A lone histidine stands among acidic side chains on a helix of PurS, a subunit of the purine biosynthesis enzyme phosphoribosylformylglycinamidine synthase, here from Verrucomicrobiota. That helix, with the strand and loops beside it, was the target of an antibody Fv. All structures and binding outcomes described here came from computation, and none was measured.

Target sequence: MKAKVIVLPKQSVLDPQGVAVRDAIHHHGLPAVKAARVGKFIELELDGSQTEAQLHEVCRDLLSNPVIEDYKLVVEG

Starting antibody: VH: QVQLLESGAELARPGASVKLSCKASGYDFARYFTQWVRQRPGQGLEWIGAILPFQDIIRYSQKFKGKATLTADTSSSTASMQLSSLASEDSAVYYCARESKGLDYWGQGTSVTVSS VL: DIQMTQSPSSLSASLGGKVTITCKANQDIYNHLAWYQHKPGKGPRLLIYYASSLHSGISSRFSGSGSGRDYSFSISNLEPEDAATYYCLQTRNLPYTFGGGTKLEIK

Predicted starting complex, target first:
């Protein structure tokens, strides 16, 4: 049983890595790409004792900074 | 300071619908589950469902699917529950609560009375 | 669904005394159990979460213990304000389910 957590900078927050990636994509030949954002992908291996509410607590309080980041949690059985 | 303010008492006729609101303050409303619980007269507490606005997650007790509809408005930090096709057994006090470690903050409750 | 059997349904106790309330689940709930106090006209109040952890601002006169299927809640040095109905809640599985409640009277 696995949980997948995607953590990205908020749209309103400067993302220098995203700007650099976008510029590299332009130089590779795709100048119409408007933006890129770079974040974290965290995969958790679960033994089934965890609850949905606990996983959201960890994402909210530990794995992301809610001032500058957003998270997405997907639990796969 | 974390607070949940619930809407006022409702008096409804059988077959009608009511919409209960729960306005949150003092915390990042969208990132916490808001839980809904009811208590019918002379009975214990009963879980209805939950909503996590940030990820558009909604969970219902099977008993309340088709009866309760949960929504949230993050711009006003308000969770809402619509109760449809009201019957006398829907008369109860309805609570909203934030879930963190436990259901740590609760509203005062909204009384719904369904009478013919 | 997980069924929670709470005992006793009511009890009466003297000021300064101690009471113990139990909840039994019909399957293991891995300490995903909380205890709430409910007084008429007010919303429930969280006392204990994760079976034994005291919620912030709650008196240490309240305590919880247990594991697996069997959980206990105690109030020591009873005060008049402890007169209320007490509920356990399991959050291991959806739907969340409460125990039937225990009405505590202080004589």
């Amino acid at each position: 049983m696995k949980a997948k957590v995607i953590v990205l900078p908020k749209q309103s927050v400067l993302d220098p890595q995203g700007v650099a990636v976008r510029d590299a994509i332009h130089h590779h030949g795709l100048p119409a790409v408007k933006a890129a954002r770079v974040g974290k992908f965290i995969e958790l291996e679960l033994d089934g004792s965890q609850t949905e509410a606990q996983l959201h607590e960890v994402c909210r309080d530990l794995l992301s900074n809610p001032v500058i980041e957003d998270y997405k949690l997907v639990v796969e059985g | 300071q974390v607070q949940l303010l619930e809407s006022g008492a409702e008096l409804a006729r059988p077959g009608a619908s009511v919409k209960l609101s729960c306005k949150a303050s003092g915390y990042d409303f969208a990132r916490y589950f808001t839980q809904w619980v009811r208590q019918r007269p002379g009975q214990g507490l009963e879980w209805i469902g939950a909503i996590l606005p940030f990820q558009d997650i909604i969970r219902y007790s099977q008993k309340f699917k088709g009866k309760a509809t949960l929504t949230a408005d993050t711009s006003s930090s308000t969770a809402s529950m619509q109760l449809s096709s009201l019957a006398s057994e829907d008369s109860a006090v309805y609570y909203c609560a934030r879930e963190s470690k436990g259901l740590d903050y609760w509203g005062q409750g909204t009384s719904v009375t369904v009478s013919s | 669904d997980i069924q929670m059997t709470q005992s006793p349904s009511s009890l009466s106790a003297s000021l300064g005394g101690k009471v113990t309330i139990t909840c039994k689940a019909n399957q293991d709930i891995y300490n995903h159990l909380a205890w709430y106090q409910h007084k008429p006209g007010k919303g429930p109040r969280l006392l204990i979460y994760y079976a034994s952890s005291l919620h912030s601002g709650i008196s240490s006169r309240f305590s919880g213990s247990g594991s697996g299927r069997d959980y206990s809640f105690s109030i020591s040095n009873l005060e008049p304000e402890d007169a209320a109905t007490y509920y356990c809640l399991q959050t291991r599985n959806l739907p969340y389910t409460f125990g039937g409640g225990t009405k505590l009277e202080i004589k």

Numbering is sequential along each chain and follows no antibody scheme. Antibody residues are labelled heavy or light, and the others belong to the target.

At the start, heavy F33, L52 and Q55 surrounded the target's histidine, H56. On the same helix, E52 and E57 formed salt bridges with heavy R59 and K101, while R60 lay against heavy R31 and Y32. Heavy CDR-H2 also met the strand from D70 to L73, and the light chain reached the loop from G48 to T51. Each design carried one mutation and was compared with the template, the best sequence up to that point.

## Design 1: light H32Y

Light H32Y left predicted binding about the same. The histidine, in CDR-L1, had hydrogen bonded to the backbone of target S49 and rested against T51 and Q54. Tyrosine preserved all of this and added a hydrogen bond to Q54. An extra bond need not bring a gain, since polar groups give up bonds to water to make it. The template kept its histidine.

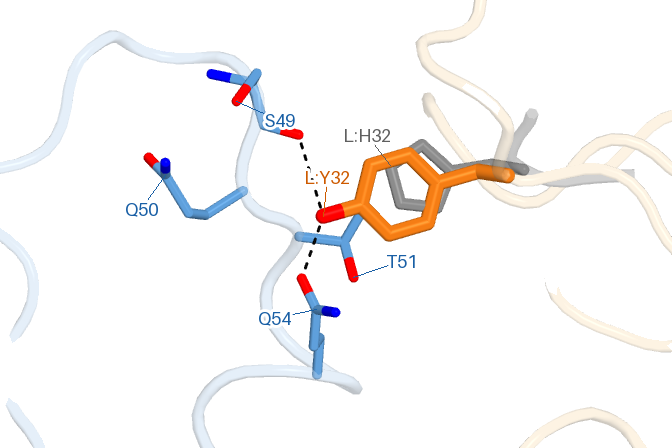
Light H32Y is shown with target S49, T51 and Q54, with the old side chain in gray, the new one in orange and the target's residues in blue. In every panel, a dashed line is a polar contact in that particular model; the text follows the consensus of the predictions, so the two can differ.

## Design 2: heavy K101Y

Heavy K101Y gave a better predicted binder. In CDR-H3, lysine had lain along target E57 and formed a salt bridge with it. Tyrosine gave up that charge pairing but stayed against E57, bonded to it through its own backbone, and made a hydrogen bond to D61, one helical turn further on. Engaging both acids apparently outweighed the lost salt bridge, even though heavy E99 now sat near the like charge of E57. This design became the template.

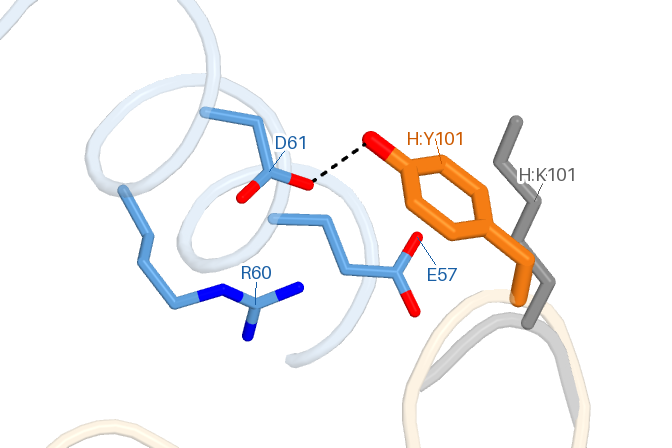
Heavy K101Y is shown with target E57, R60 and D61.

## Design 3: heavy R31T

With heavy R31T, the antibody was a poorer predicted binder. This CDR-H1 arginine had formed a salt bridge with target D70, hydrogen bonded to the backbone of E69, and leaned on R60 and P66. Threonine retained only the contact and backbone hydrogen bond with R60. It removed a positive charge from the vicinity of target K10, and heavy Q55 gained contact with Y71, but these changes seem to have been poor compensation for arginine's reach and charge. Arginine stayed.

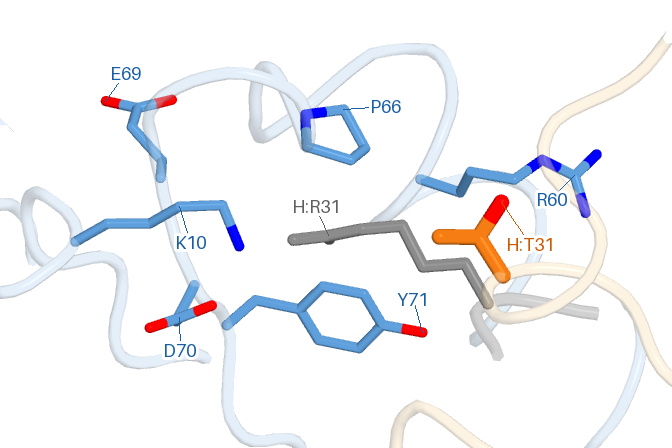
Heavy R31T is shown with target K10, R60, P66, E69 and D70.

## Design 4: heavy Y101A

Heavy Y101A made a poorer predicted binder. Alanine only grazed target E57, and the hydrogen bonds to E57 and D61 disappeared. Heavy E99 was no longer close to E57, yet that relief did not rescue the design. The result suggested that tyrosine contributed contacts of its own, beyond simply replacing lysine, and it was retained.

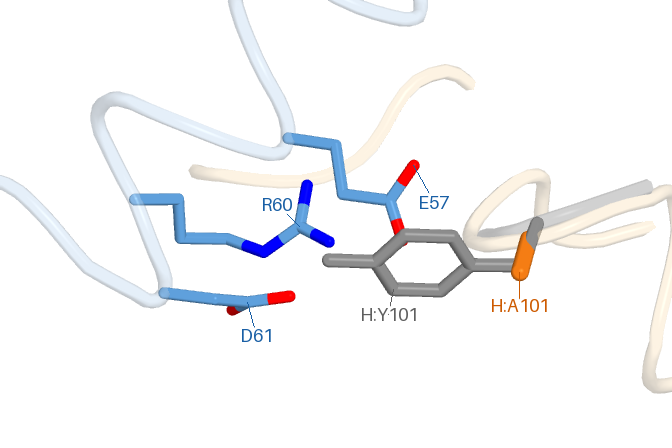
Heavy Y101A is shown with target E57, R60 and D61.

## Design 5: heavy F54Q

A better predicted binder came from heavy F54Q. The CDR-H2 phenylalanine had rested against target D70 and Y71, whereas glutamine hydrogen bonded to the backbone of Y71. An exposed strand offers backbone groups that an amide can satisfy and a phenyl ring cannot, which may explain the gain.

Neighbouring contacts shifted too. Heavy Q55 gained contact with Y71 and a backbone hydrogen bond to K72, while heavy R31 lost its backbone bond to R60. The new template carried heavy Q54 and Y101.

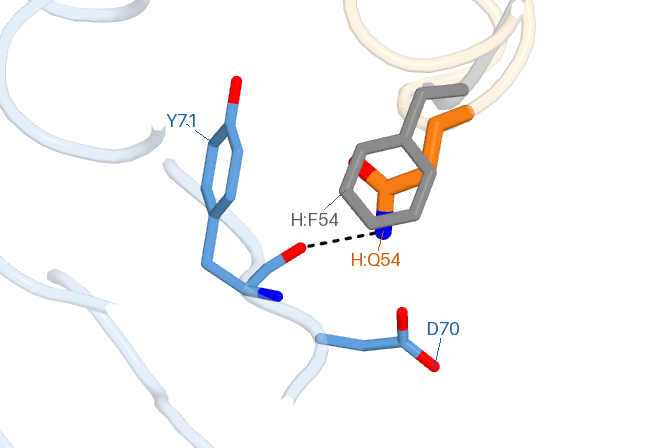
Heavy F54Q is shown with target D70 and Y71.

## Design 6: heavy L52Y

The heavy L52Y design was a poorer predicted binder. Like leucine, tyrosine sat against target H56. It also added a hydrogen bond to Y71, and heavy R31 recovered its backbone bond to R60. The contacts alone did not explain the decline, although the larger ring may have fitted less comfortably beside the histidine. Leucine remained.

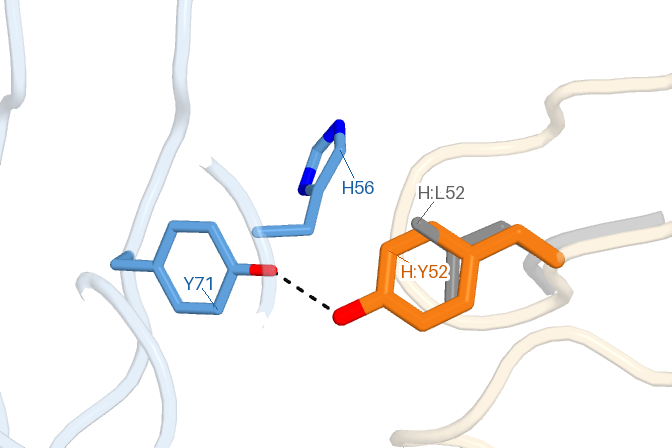
Heavy L52Y is shown with target H56 and Y71.

## Design 7: heavy Y101A

Heavy Y101A, now in the template containing heavy Q54, again produced a poorer predicted binder. Here tyrosine had lain against both target E57 and D61 and hydrogen bonded to each. Alanine kept just a faint touch on E57. The preference for tyrosine thus survived the change in CDR-H2, and the template stood.

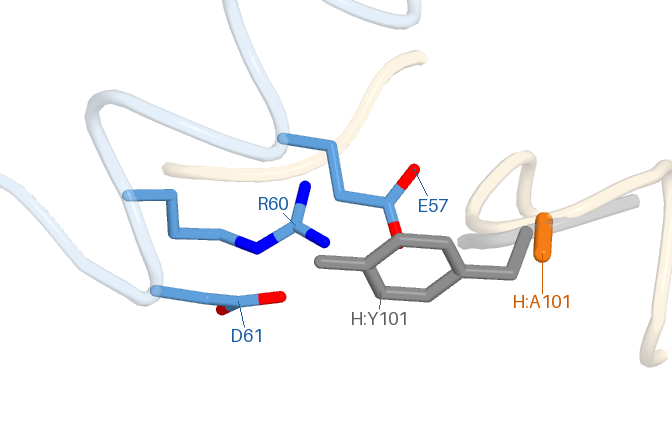
Heavy Y101A is shown beside target E57, R60 and D61.

## Design 8: heavy Q55L

Heavy Q55L yielded a far poorer predicted binder. Glutamine had linked the target's helix and strand, touching H56, Y71 and K72, bonding to the backbone of Y71 and L73, and bonding to K72 through its own backbone. Leucine still touched Y71 and K72 but made none of these hydrogen bonds and lost H56.

Heavy F33 also parted from E52, and heavy I57 from H56. A side chain of similar size without the amide probably could not anchor the loop to the strand. The mutation was discarded.

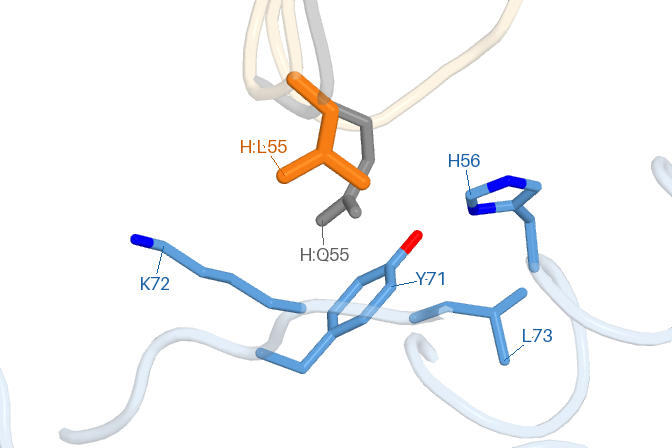
Heavy Q55L is shown with target H56, Y71, K72 and L73.

## Design 9: heavy E99L

Introducing heavy E99L led to a poorer predicted binder. The glutamate's proximity to target E57 looked like a source of repulsion, and leucine removed it while lightly brushing A53 and R60. However, hydrogen bonds from heavy S100 to R60 and from the heavy Y101 backbone to E57 vanished, as did the contact of heavy F33 with E52. Glutamate may have helped hold CDR-H3 in shape, a role worth more than its charge penalty. It was kept.

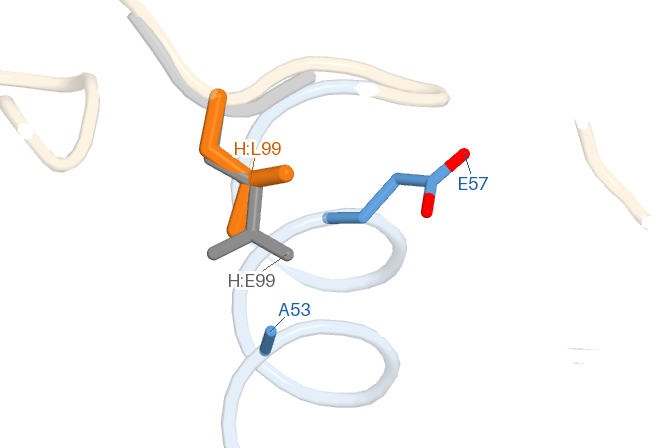
Heavy E99L is shown with target A53 and E57.

## Design 10: heavy Y101R

Heavy Y101R was a poorer predicted binder than the template. Arginine lay along target E57 and formed a salt bridge, much as the original lysine had. It lacked tyrosine's backbone bond to E57 and all contact with D61. Matching the charge of this acidic patch seemed less useful than spanning it, so tyrosine stayed.

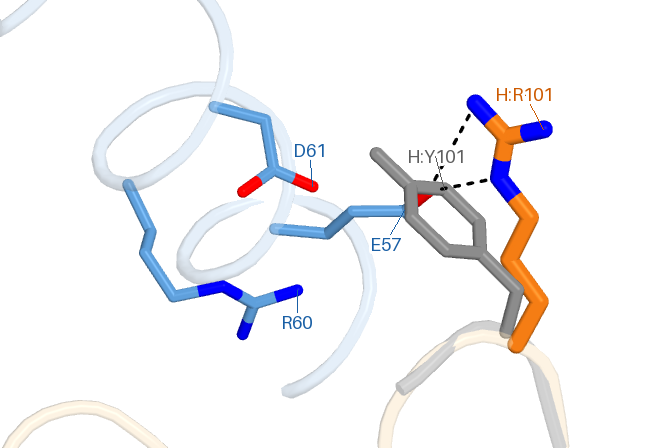
Heavy Y101R is shown with target E57, R60 and D61.

## Design 11: heavy Y101F

Heavy Y101F resulted in a far poorer predicted binder. Phenylalanine, which is tyrosine without its hydroxyl, kept the contact and backbone bond with target E57 but lost D61 entirely. Heavy I57 also lost touch with H56.

This comparison pointed to the hydroxyl as important, consistent with lysine, arginine and alanine all missing the bond to D61. The contacts did not settle why phenylalanine cost more than alanine, though a large nonpolar ring beside carboxylates may be especially unfavorable. The template was unchanged.

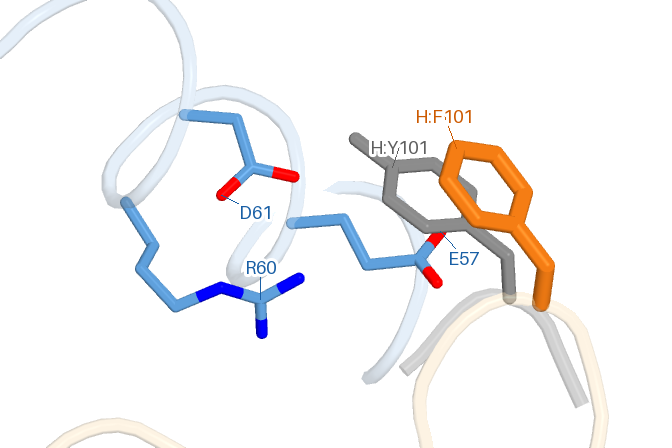
Heavy Y101F is shown with target E57, R60 and D61.

## Design 12: light R92K

Light R92K produced a better predicted binder. In CDR-L3, both arginine and lysine hydrogen bonded to the backbone of target G48 and rested against S49, so the contacts offered no explanation. Lysine's smaller charged tip might have suited the loop better. Light K92 joined heavy Q54 and Y101 in the template.

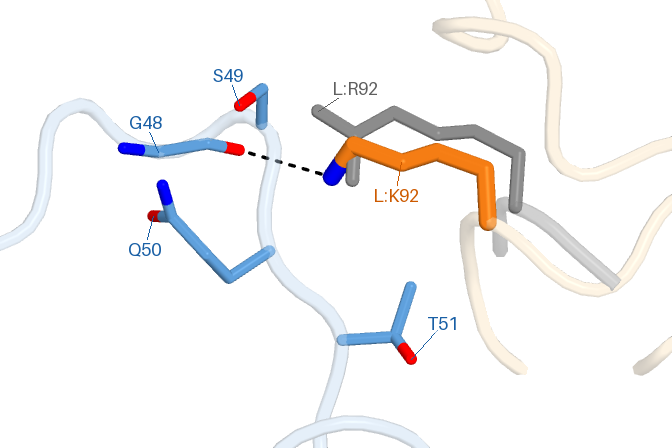
Light R92K is shown with target G48, S49 and T51.

## Design 13: light H32Y

On this template, light H32Y gave a poorer predicted binder. Tyrosine again touched target T51 and Q54 and hydrogen bonded to Q54, but this time the histidine's bond to the S49 backbone was lost. What had been an addition in the first design was now an exchange, apparently an unfavorable one. The effect of a mutation can depend on the rest of the sequence. Histidine was retained.

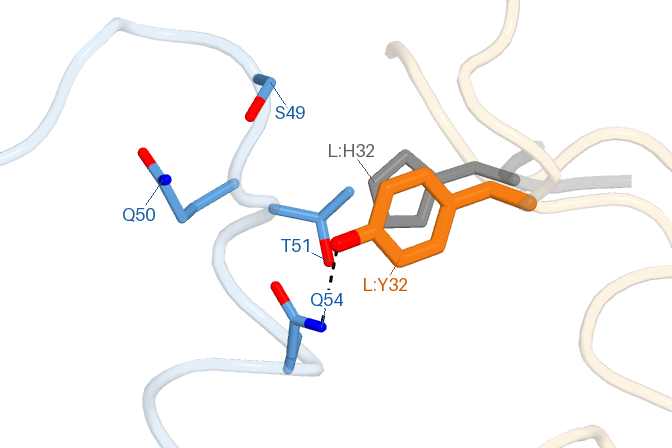
Light H32Y is shown with target S49, T51 and Q54.

## Design 14: heavy S100G

The antibody became a poorer predicted binder with heavy S100G. Serine had hydrogen bonded to target R60, while glycine made only fleeting contact with R60 and E57. The adjacent heavy Y101 also lost its backbone bond to E57. Besides removing a hydroxyl, glycine allows more backbone motion, which may have loosened CDR-H3. Serine stayed.

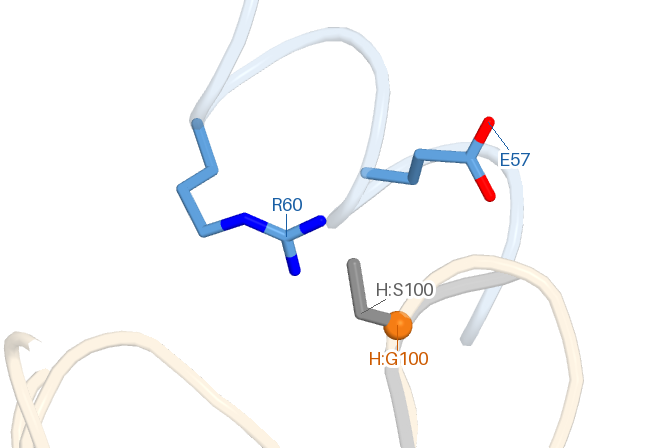
Heavy S100G is shown with target E57 and R60.

## Design 15: heavy Y101R

Heavy Y101R, made this time alongside light K92, was once more a poorer predicted binder. The salt bridge with target E57 returned, and heavy E99 was no longer near that acid. Both changes looked favorable electrostatically, but evidently they did not make up for tyrosine's hydrogen bonds to E57 and D61. The mutation was not carried forward.

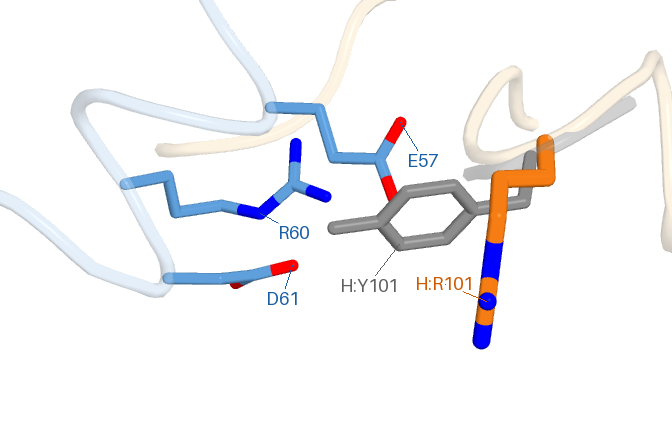
Heavy Y101R is shown beside target E57, R60 and D61.

## Design 16: heavy Q55Y

A poorer predicted binder resulted from heavy Q55Y. Tyrosine preserved glutamine's contacts with target H56 and Y71 and a hydrogen bond to the Y71 backbone. The bond to the L73 backbone was lost, along with the contact between heavy I57 and H56. Keeping part of the bonding may explain why the decline was milder than with leucine, although the templates differed. Glutamine remained.

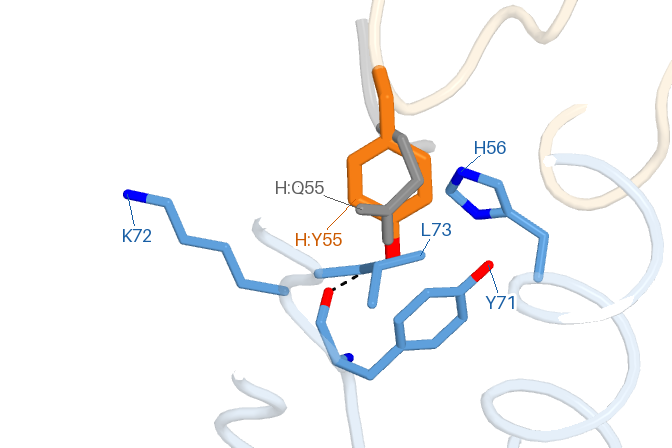
Heavy Q55Y is shown with target H56, Y71 and L73.

## Design 17: light L94E

Light L94E made a far poorer predicted binder. Neither leucine nor glutamate at this CDR-L3 position had a lasting contact with the target, so the effect appeared indirect. Heavy F33 lost its contact with target E52, and heavy I57 its contact with H56. Leucine may have supported the neighbouring heavy chain loops, or the new negative charge may have been repelled by the acidic helix. Leucine was kept.

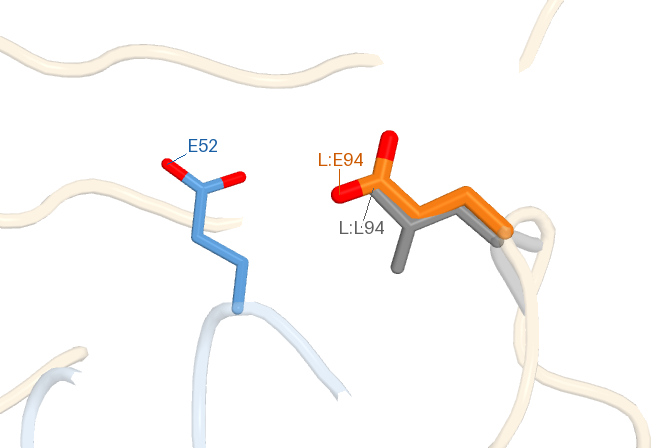
Light L94E is shown with target E52.

## Design 18: heavy L52I

With heavy L52I, the design was a poorer predicted binder. Isoleucine still touched target H56, and light H32 gained contact with Q54, but heavy F33 lost A53 and heavy I57 lost H56. Branching closer to the backbone may have disturbed these neighbours. Together with the tyrosine result, this suggested that leucine's particular shape mattered, and the template kept it.

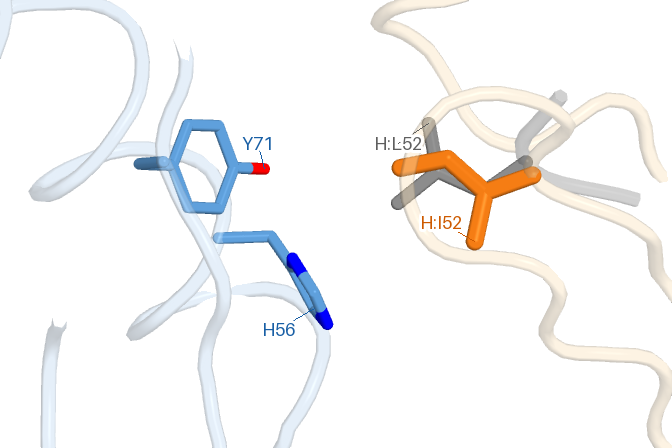
Heavy L52I is shown with target H56 and Y71.

## The resulting antibody

The best overall was design 12, combining heavy F54Q, heavy K101Y and light R92K. It was a far better predicted binder than the starting antibody, and its modelled interface carried moderate confidence.

Final sequence: VH: QVQLLESGAELARPGASVKLSCKASGYDFARYFTQWVRQRPGQGLEWIGAILPQQDIIRYSQKFKGKATLTADTSSSTASMQLSSLASEDSAVYYCARESYGLDYWGQGTSVTVSS VL: DIQMTQSPSSLSASLGGKVTITCKANQDIYNHLAWYQHKPGKGPRLLIYYASSLHSGISSRFSGSGSGRDYSFSISNLEPEDAATYYCLQTKNLPYTFGGGTKLEIK

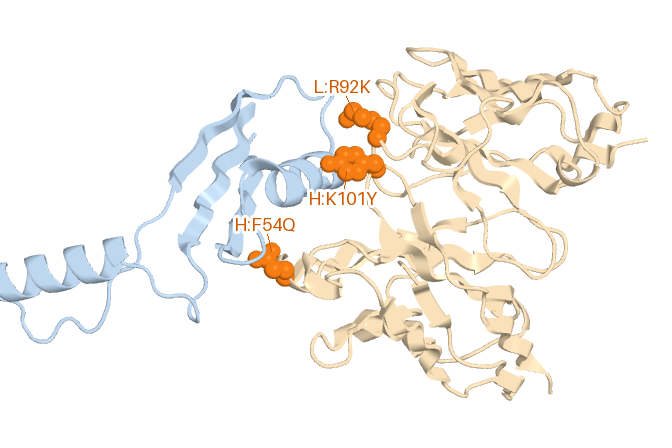
The whole final complex is shown with the target in pale blue, the antibody in pale orange and the side chains that differ from the start as orange spheres.

## What the predictions favor

Along the target's helix, the predictions favor tyrosine at heavy 101, with its ring against E57 and its hydroxyl available to D61. Heavy S100 supplies a small polar partner for R60, and heavy E99 is preferred to leucine despite its nearness to E57. Around H56, they favor leucine at heavy 52. Its neighbours heavy F33 and I57, and the salt bridge from heavy R59 to E52, are part of the modelled interface but were never varied.

At the strand, glutamines at heavy 54 and 55 are favored, offering amides to the backbone of Y71 and L73. Heavy 31 suits a long, positive arginine that reaches E69 and D70. At the loop, the preferred partners are light K92 for the backbone of G48 and light H32 for that of S49.

The predictions argue against nonpolar side chains at heavy 54, 55 and 101, against trading heavy Y101 for a salt bridge, against trimming heavy 31 or 100, and against glutamate in place of light L94. They generally favor polar groups that meet the target's backbone and acids while leaving the fit around H56 undisturbed.